# Antibody substitutions against a Micrococcaceae biotin attachment protein

The starting design is an antibody Fv, modelled against a biotin attachment protein from Micrococcaceae, possibly a single domain of it.

Target sequence: MSEILFPVLSEKNLEAGGTVATWFAPGRHRSGQDELIAELAVDKVDMEITAPEARTLTHLVEEGAIVKQQTVIATIG

Starting design: VH: EVKLVESGGGLVKPGGSLKLSCAASGFTFSSHSMSWVRQSPEKRLEWVAEVWKKGNYDYYPDTVTGRFTISRDNAKNILYLEMSSLRSEDTAMYYCTRIGNRPGSEDAMEYWGQGTLVTVSA VL: DILLTQSPASLSASVGETVTITCRASENVNNKLAWYQQKQGKSPQLLVYNANKLAEGVPSRFSGSGSDTQFSLKINTLQPEDFGTYYCQHSKEFPLTFGGGTKLEIK

Predicted structure:
Amino acid sequence: MSEILFPVLSEKNLEAGGTVATWFAPGRHRSGQDELIAELAVDKVDMEITAPEARTLTHLVEEGAIVKQQTVIATIG
Amino acid sequence: EVKLVESGGGLVKPGGSLKLSCAASGFTFSSHSMSWVRQSPEKRLEWVAEVWKKGNYDYYPDTVTGRFTISRDNAKNILYLEMSSLRSEDTAMYYCTRIGNRPGSEDAMEYWGQGTLVTVSA
Amino acid sequence: DILLTQSPASLSASVGETVTITCRASENVNNKLAWYQQKQGKSPQLLVYNANKLAEGVPSRFSGSGSDTQFSLKINTLQPEDFGTYYCQHSKEFPLTFGGGTKLEIK
């Protein structure tokens, strides 16, 4: 089982973060490797997240959740 | 008040087809995955289809794969189940269910309709 | 597919008694287990999700417990409205499956 983290955004601002703007794949979905699974919003920049492995996706946060960098937002296992 | 109303059941011969509908109200339909669950005359429950809130992923057990298609119209708040190549073992009460939409609650069929009866008999 | 085996298949009890129904999974389902109640002539209704969390509006006399492969539903101080059939269901992975049911009858 692998964890999917909100990416590191700033080494200087430890409180940096953003939101999970959109889930593109549901929980319990068996994602393909590199399948687009989420879009994150950081200020005015959108960031896409893909599945690192062909395994079952689990959401740990809702769409619209405000999270800090390095927060675990999903698992693949 | 969450309300799910199934329709479209009836008597059909083996090899036939039916399309079930489920009208949804009292909640934001497009925010929830939806499923169909059937109950046999022997009272066994079987999950038969699920469709993601956005409509672009659908899931089935092997017992119905290739014969049943779930779909949804988020503009009209209607869930569908198209059934083809029907068999006598498909005879059941078919329920529309709403799936939870919060992390941790996605394993729950929170609300069930009253059901629509499908009878497959020669 | 993950098989759920419920025990007992039927149970007779009196109002005021405490009963326990069990559900065993053929594979580890973590905490991804729900319980449903179906009264005669009605649709199933959610009682418990995530093994031990009560659905909204469910009386506190109901409780779920267990994890992995062994689960229980306990009903304290049975009321007349508690008689019916109880089903467990896992959602660890597709396909979702249900147990065979436990019919709870008035003695």

Residues are numbered sequentially along each chain, without an antibody numbering scheme. All structures and binding outcomes here are computed, and none has been tested by experiment.

The design sits mainly on CDR-H2. Heavy-chain Trp52 lies against the target's Trp23, Phe24, Ala25 and Pro26, with heavy-chain Tyr57 and Tyr59 also covering Pro26 and hydrogen bonding to target Glu35 and His29, respectively. Heavy-chain Glu50 forms a salt bridge with target Arg28, Lys53 forms one with target Glu63, and Lys54 hydrogen bonds to the target backbone at Trp23. In CDR-H3, heavy-chain Pro103 rests on target Leu60, Val61 and Glu62. Light-chain Phe94 leans against target Arg28.

Each step modifies the best design so far, called the parent.

## 1. Heavy-chain 102 and light-chain 29

With heavy-chain Arg102Lys and light-chain Val29Ile, affinity is estimated to be close to the parent's. Lysine keeps the positive charge in CDR-H3 and, like arginine, only grazes target Glu62. Neither valine nor isoleucine in CDR-L1 makes a lasting target contact. The starting design remains the parent.

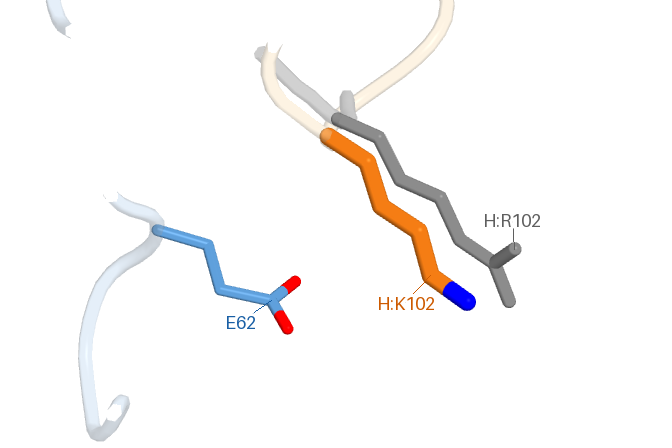
Heavy-chain Arg102Lys is shown beside target Glu62, with the old side chain gray, the new one orange and target residues blue. Dashes in these pictures mark polar contacts in a single prediction; the discussion ignores those that don't recur across predictions.

## 2. Heavy-chain 107 and light-chain 29

Heavy-chain Asp107Gly with light-chain Val29Ile seems favorable to predicted binding, and both are carried forward. Position 107 only brushes target Arg28 before and after, but neighboring heavy-chain Glu106 gains a salt bridge to Arg28, plus packing and a hydrogen bond against the target backbone at Gly27. Glycine may give CDR-H3 the freedom to place that glutamate. Ile29 still makes no steady contact and brought no evident gain in step 1, so glycine is the likelier contributor, though it is not tested alone.

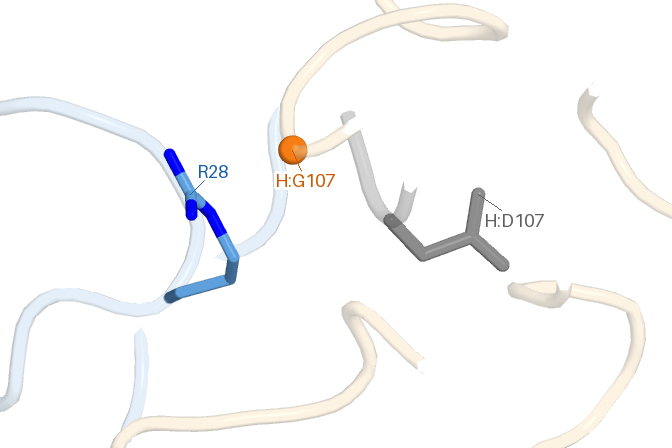
Heavy-chain Asp107Gly is shown with target Arg28.

## 3. Heavy-chain 99 and 102, light-chain 92

The variant combining heavy-chain Ile99Leu and Arg102Lys with light-chain Lys92Gly is predicted to be a better binder and becomes the parent. Lys102 now forms a salt bridge with target Glu62, while positions 99 and 92 lose their faint contact with target Arg28. Heavy-chain Glu106 trades its new interactions for a hydrogen bond to target His59 and another from its own backbone to Arg28.

Removing the CDR-L3 lysine may ease repulsion near that arginine. Lys102 made no salt bridge in step 1, so its role appears to depend on its surroundings, and the gain belongs to the group.

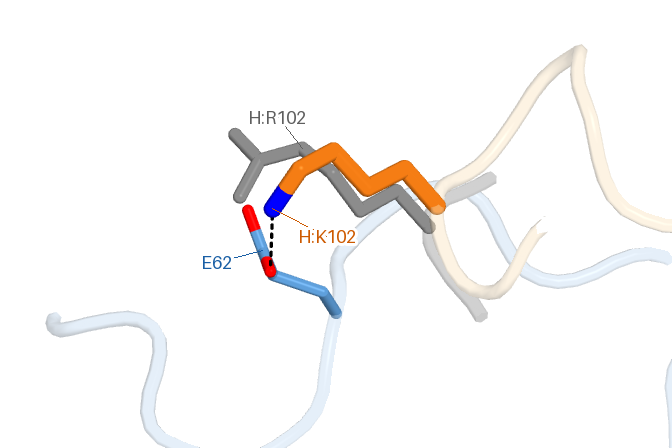
Heavy-chain Arg102Lys is shown with target Glu62.

## 4. Heavy-chain 102 and 106

The heavy-chain Lys102Tyr and Glu106Phe variant shows greatly reduced predicted binding and is dropped. The model cannot place it reliably, so its contacts are unknown. Tyrosine cannot supply lysine's charge to target Glu62, and phenylalanine has no side-chain group to replace glutamate's hydrogen bond to target His59. Either loss could matter, as could the added bulk.

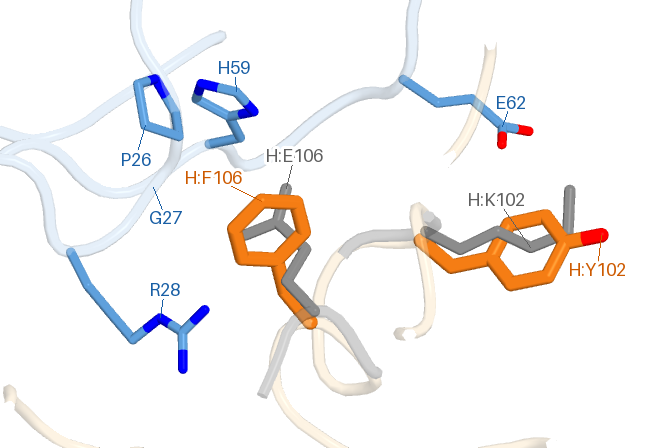
Heavy-chain Glu106Phe and Lys102Tyr are shown with target Pro26, Gly27, Arg28, His59 and Glu62.

## 5. Heavy-chain 52 and 106

With heavy-chain Trp52Val and Glu106Tyr, modelled binding falls far short of the parent's, and no dependable pose emerges. Valine is probably too small to cover the target from Trp23 to Pro26 as tryptophan does. An aromatic ring also again replaces the glutamate that bonds to target His59, so the two effects cannot be separated. Neither substitution is kept.

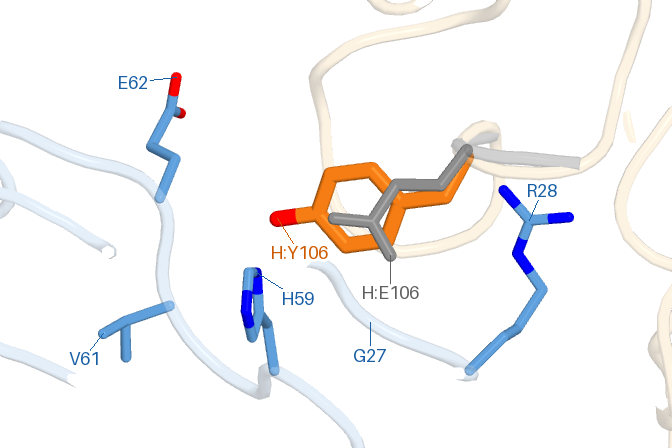
Heavy-chain Glu106Tyr, laid onto the parent's pose, is shown with target Gly27, Arg28, His59, Val61 and Glu62.

## 6. Heavy-chain 57 and 107

For heavy-chain Tyr57His with Gly107Trp, estimated affinity is far below the parent's. The variant has no reliable placement and is set aside. In the parent, Tyr57 lies against target Pro26 and His29 and hydrogen bonds to Glu35, which the shorter histidine may not reach. Tryptophan meanwhile puts the largest side chain where CDR-H3 had none, close to target Arg28.

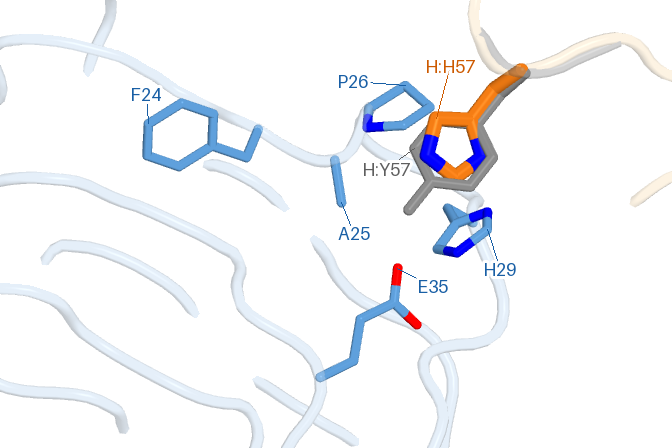
Heavy-chain Tyr57His, laid onto the parent's pose, is shown with target Phe24, Ala25, Pro26, His29 and Glu35.

## 7. Heavy-chain 107 and light-chain 96

Heavy-chain Gly107Arg with light-chain Leu96Ile appears strongly unfavorable to predicted binding, and the parent stays. Both original residues sit at the fringe of target Arg28, and the variant's pose is too uncertain to read. Arginine would bring bulk and a like charge to that spot, which is a plausible explanation, although isoleucine's different branching could also disturb CDR-L3.

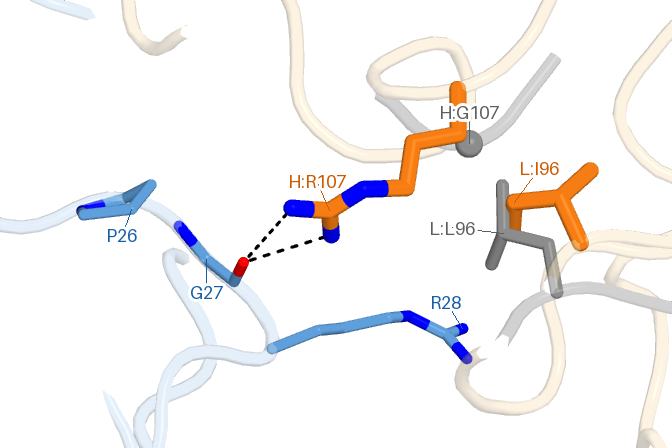
Heavy-chain Gly107Arg and light-chain Leu96Ile are shown with target Pro26, Gly27 and Arg28.

## 8. Heavy-chain 53 and 101

The heavy-chain Lys53Tyr and Asn101Gly variant is predicted to bind about as well as the parent, which is retained. Tyrosine replaces the salt bridge to target Glu63 with a hydrogen bond, suggesting that a neutral donor can serve here. Position 101 stays clear of the target. Elsewhere, heavy-chain Lys54 regains its bond to the target's Trp23 backbone and heavy-chain Glu106 loses its bond to target His59, so gains and losses may cancel.

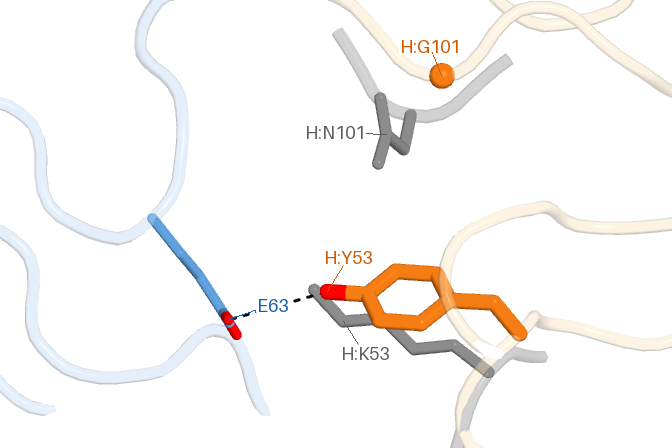
Heavy-chain Lys53Tyr and Asn101Gly are shown with target Glu63.

## 9. Heavy-chain 52, 53 and 102

Heavy-chain Trp52Glu, Lys53Leu and Lys102Tyr together show sharply reduced predicted binding and are discarded. No trustworthy pose is found. Glutamate puts a charge where a broad ring covered target Trp23 through Pro26, and the other substitutions remove the positive partners of target Glu63 and Glu62. With so much changed, no single cause can be identified.

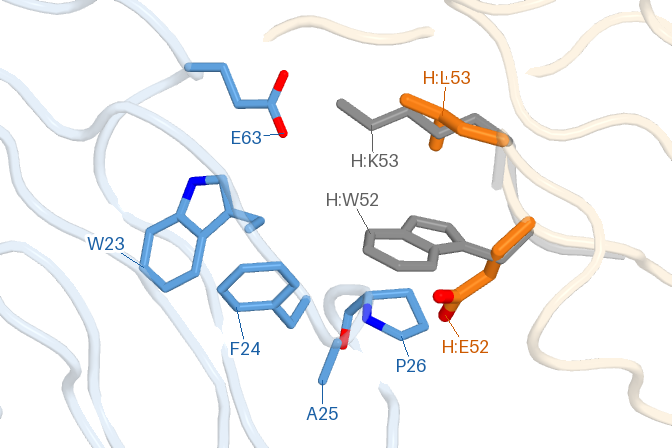
Heavy-chain Trp52Glu and Lys53Leu, laid onto the parent's pose, are shown with target Trp23 through Pro26 and Glu63.

## 10. Heavy-chain 101 and 108

With heavy-chain Asn101Gly and Ala108Ser, modelled binding outperforms the parent's, and both are carried forward. Neither CDR-H3 position holds a steady target contact before or after. Heavy-chain Lys54 recovers its hydrogen bond to the target's Trp23 backbone, but that also happened in step 8 without a net gain. The contacts leave the result largely unexplained, though an effect on loop shape is possible.

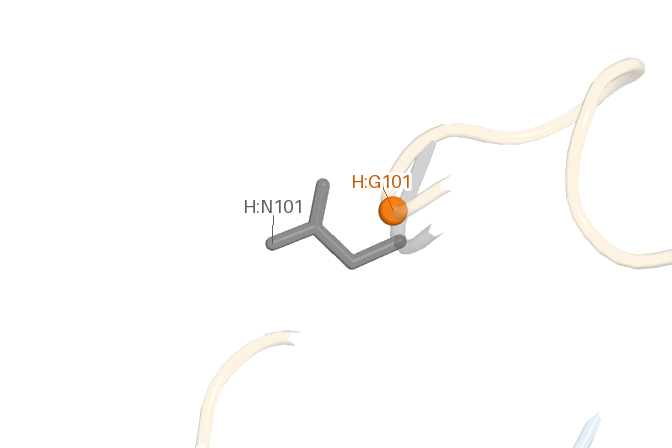
Heavy-chain Asn101Gly is shown, with no target residue close enough to draw.

## 11. Heavy-chain 52 and 103, light-chain 94

With heavy-chain Trp52Arg and Pro103Arg plus light-chain Phe94Tyr, affinity is estimated to be much lower than the parent's, and none is kept. The model finds no convincing pose. Flexible, charged arginines probably substitute poorly for the rings that fit against target Trp23 through Pro26 and His59 through Glu62. Tyrosine only adds a hydroxyl to the ring beside target Arg28, but its own effect is unknown.

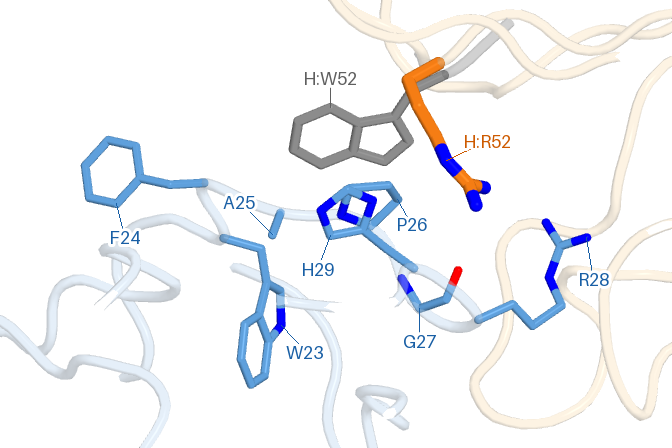
Heavy-chain Trp52Arg, laid onto the parent's pose, is shown with target Trp23 through His29.

## 12. Heavy-chain 104 and light-chain 94

Heavy-chain Gly104Pro with light-chain Phe94Gly seems favorable to predicted binding, and this variant becomes the parent. Where phenylalanine leaned on target Arg28, the glycine backbone now hydrogen bonds to that residue, including to its main chain. Removing the ring plausibly lets CDR-L3 approach more closely. Pro104 makes no steady contact but may stiffen CDR-H3, so credit remains shared.

Heavy-chain Glu50 gains a hydrogen bond to target His29, while heavy-chain Trp52 gains one to the target's Phe24 backbone and packs against His59. In exchange, heavy-chain Lys54 loses its links to target Trp23 and Glu63, and heavy-chain Tyr57 leaves His29.

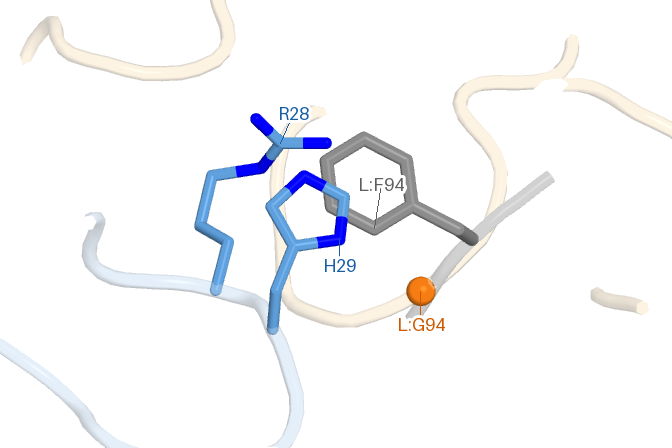
Light-chain Phe94Gly is shown with target Arg28 and His29.

## 13. Heavy-chain 59 and 106

The heavy-chain Tyr59Ile and Glu106Ile variant is predicted to be a far worse binder than the parent and is dropped. Ile59 keeps contact with target His29 but loses Pro26. Ile106 gives up glutamate's packing and hydrogen bond at target His59 and merely grazes Arg28. Heavy-chain Trp52 also loses its Phe24 hydrogen bond and His59 contact on the target. Polar contacts gained by heavy-chain Lys54 and light-chain Glu93 apparently cannot compensate.

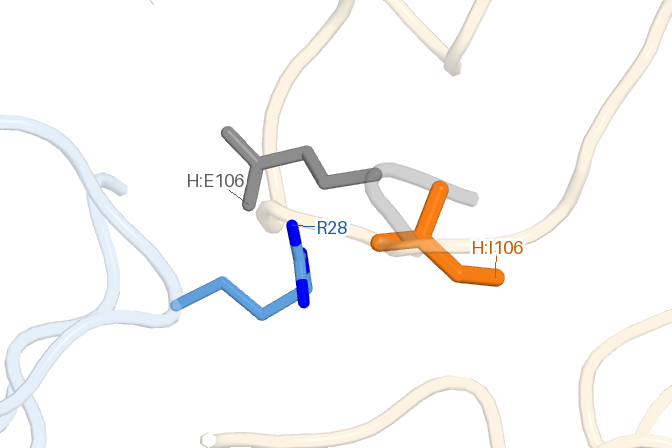
Heavy-chain Glu106Ile is shown with target Arg28, with the parent laid onto the variant's pose.

## 14. Heavy-chain 52, 57 and 103

Heavy-chain Trp52Phe, Tyr57Leu and Pro103Tyr together show greatly reduced predicted binding, leaving the parent in place. Phe52 still covers target Trp23 through Pro26 but misses His59 and, lacking the indole NH, the Phe24 hydrogen bond. Leu57 keeps target Pro26 but cannot bond to Glu35. Tyr103 loses proline's whole patch, and the heavy-chain Lys53 and Lys102 salt bridges disappear, although Lys54 picks up target Glu63. Hydrophobic character alone seems insufficient across these positions.

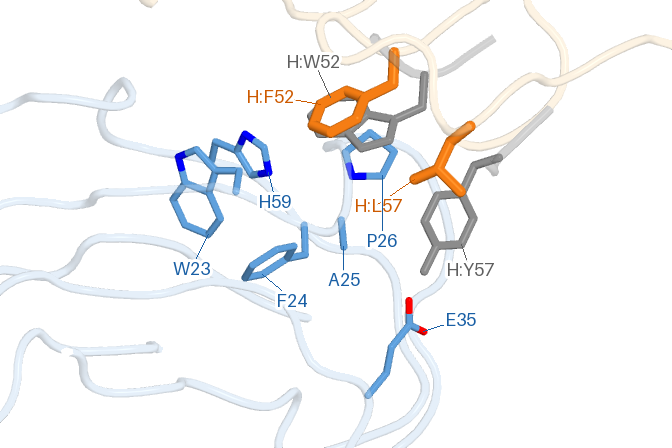
Heavy-chain Trp52Phe and Tyr57Leu are shown with target Trp23 through Pro26, Glu35 and His59.

## 15. Heavy-chain 54, light-chain 92 and 94

With heavy-chain Lys54Arg and light-chain Gly92Lys and Gly94Phe, modelled binding underperforms the parent's by a wide margin, and the variant is discarded. Arg54 exchanges packing on target Phe24 for a Trp23 backbone hydrogen bond and a Glu63 salt bridge. Restoring the original light-chain residues, however, removes both glycines' backbone bonds to target Arg28. The contacts that heavy-chain Glu50 and Trp52 gained in step 12 also vanish, supporting the idea that a compact CDR-L3 lets the whole Fv seat better.

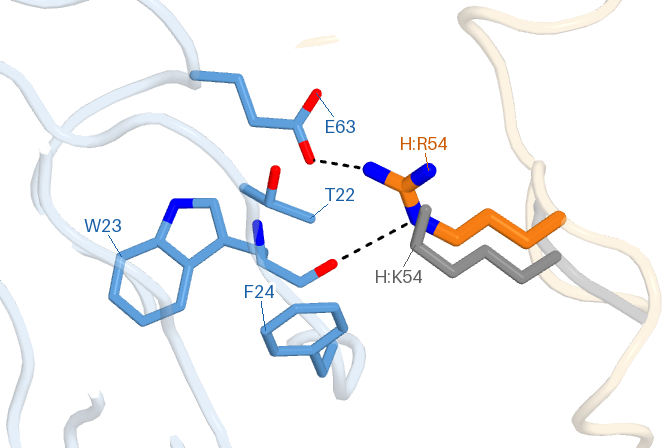
Heavy-chain Lys54Arg is shown with target Thr22, Trp23, Phe24 and Glu63.

## 16. Heavy-chain 103 and light-chain 91

For heavy-chain Pro103Ser with light-chain Ser91Ala, estimated affinity is lower than the parent's, so neither is kept. Serine loses proline's packing along target His59 through Glu62. Heavy-chain Lys102 loses its salt bridge to Glu62, and heavy-chain Glu106 and Trp52 lose interactions with His59. Position 91 skims target Arg28 either way, making proline's removal the likelier cause: its ring probably both fits the surface and positions its neighbors.

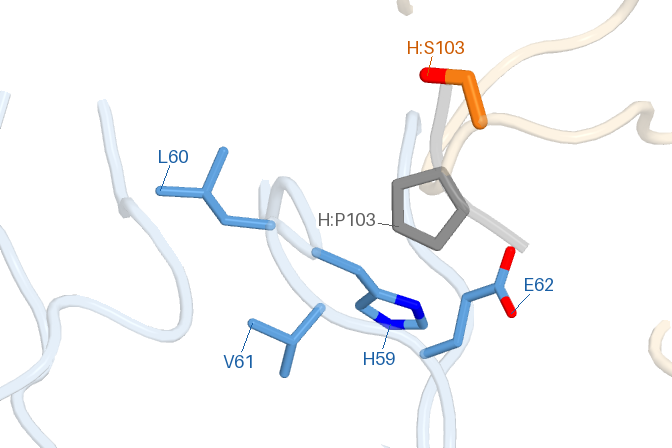
Heavy-chain Pro103Ser is shown with target His59, Leu60, Val61 and Glu62.

## 17. Heavy-chain 56 and light-chain 91

Heavy-chain Asn56Gly with light-chain Ser91Tyr appears strongly unfavorable to predicted binding and is not adopted. Glycine loses a marginal contact with target Phe24, while tyrosine packs against target Arg28. Heavy-chain Trp52 loses its Phe24 hydrogen bond and His59 contact, and heavy-chain Lys54 replaces Lys53 at target Glu63. Added bulk in CDR-L3 may shift the Fv, although glycine could also loosen CDR-H2.

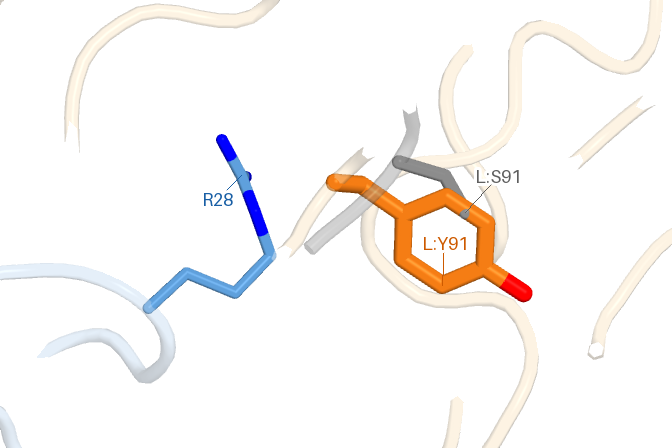
Light-chain Ser91Tyr is shown with target Arg28.

## The resulting design and what the target favors

The best design comes from step 12. It has a confidently modelled interface and is predicted to bind far better than the start. It carries heavy-chain Ile99Leu, Asn101Gly, Arg102Lys, Gly104Pro, Asp107Gly and Ala108Ser, and light-chain Val29Ile, Lys92Gly and Phe94Gly.

Final design: VH: EVKLVESGGGLVKPGGSLKLSCAASGFTFSSHSMSWVRQSPEKRLEWVAEVWKKGNYDYYPDTVTGRFTISRDNAKNILYLEMSSLRSEDTAMYYCTRLGGKPPSEGSMEYWGQGTLVTVSA VL: DILLTQSPASLSASVGETVTITCRASENINNKLAWYQQKQGKSPQLLVYNANKLAEGVPSRFSGSGSDTQFSLKINTLQPEDFGTYYCQHSGEGPLTFGGGTKLEIK

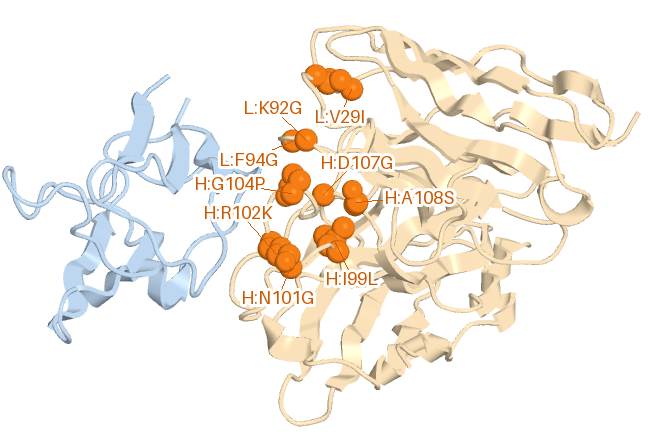
The final complex is shown with the target pale blue, the binder pale orange and side chains that differ from the start as orange spheres.

The predictions favor an aromatic core on target Trp23 through Pro26. Heavy-chain Trp52 supplies both breadth and a hydrogen-bond donor, flanked by Tyr57, which reaches target Glu35, and Tyr59. Along target His59 through Glu62, they favor heavy-chain Pro103 for packing, Glu106 as a polar partner for His59 and Lys102 opposite Glu62. Target Glu63 suits a donor at heavy-chain 53, with lysine retained and tyrosine apparently tolerated.

Around target Arg28, the predictions favor the negative charge of heavy-chain Glu50 and little bulk nearby: glycines at light-chain 92 and 94, whose backbones make the hydrogen bonds, glycine at heavy-chain 107 and a small residue at light-chain 91.

Because substitutions come in groups, these preferences are inferences. The predictions argue against replacing heavy-chain Trp52 or Pro103, putting hydrophobic or aromatic residues at heavy-chain 106, and crowding target Arg28 with large or positively charged side chains.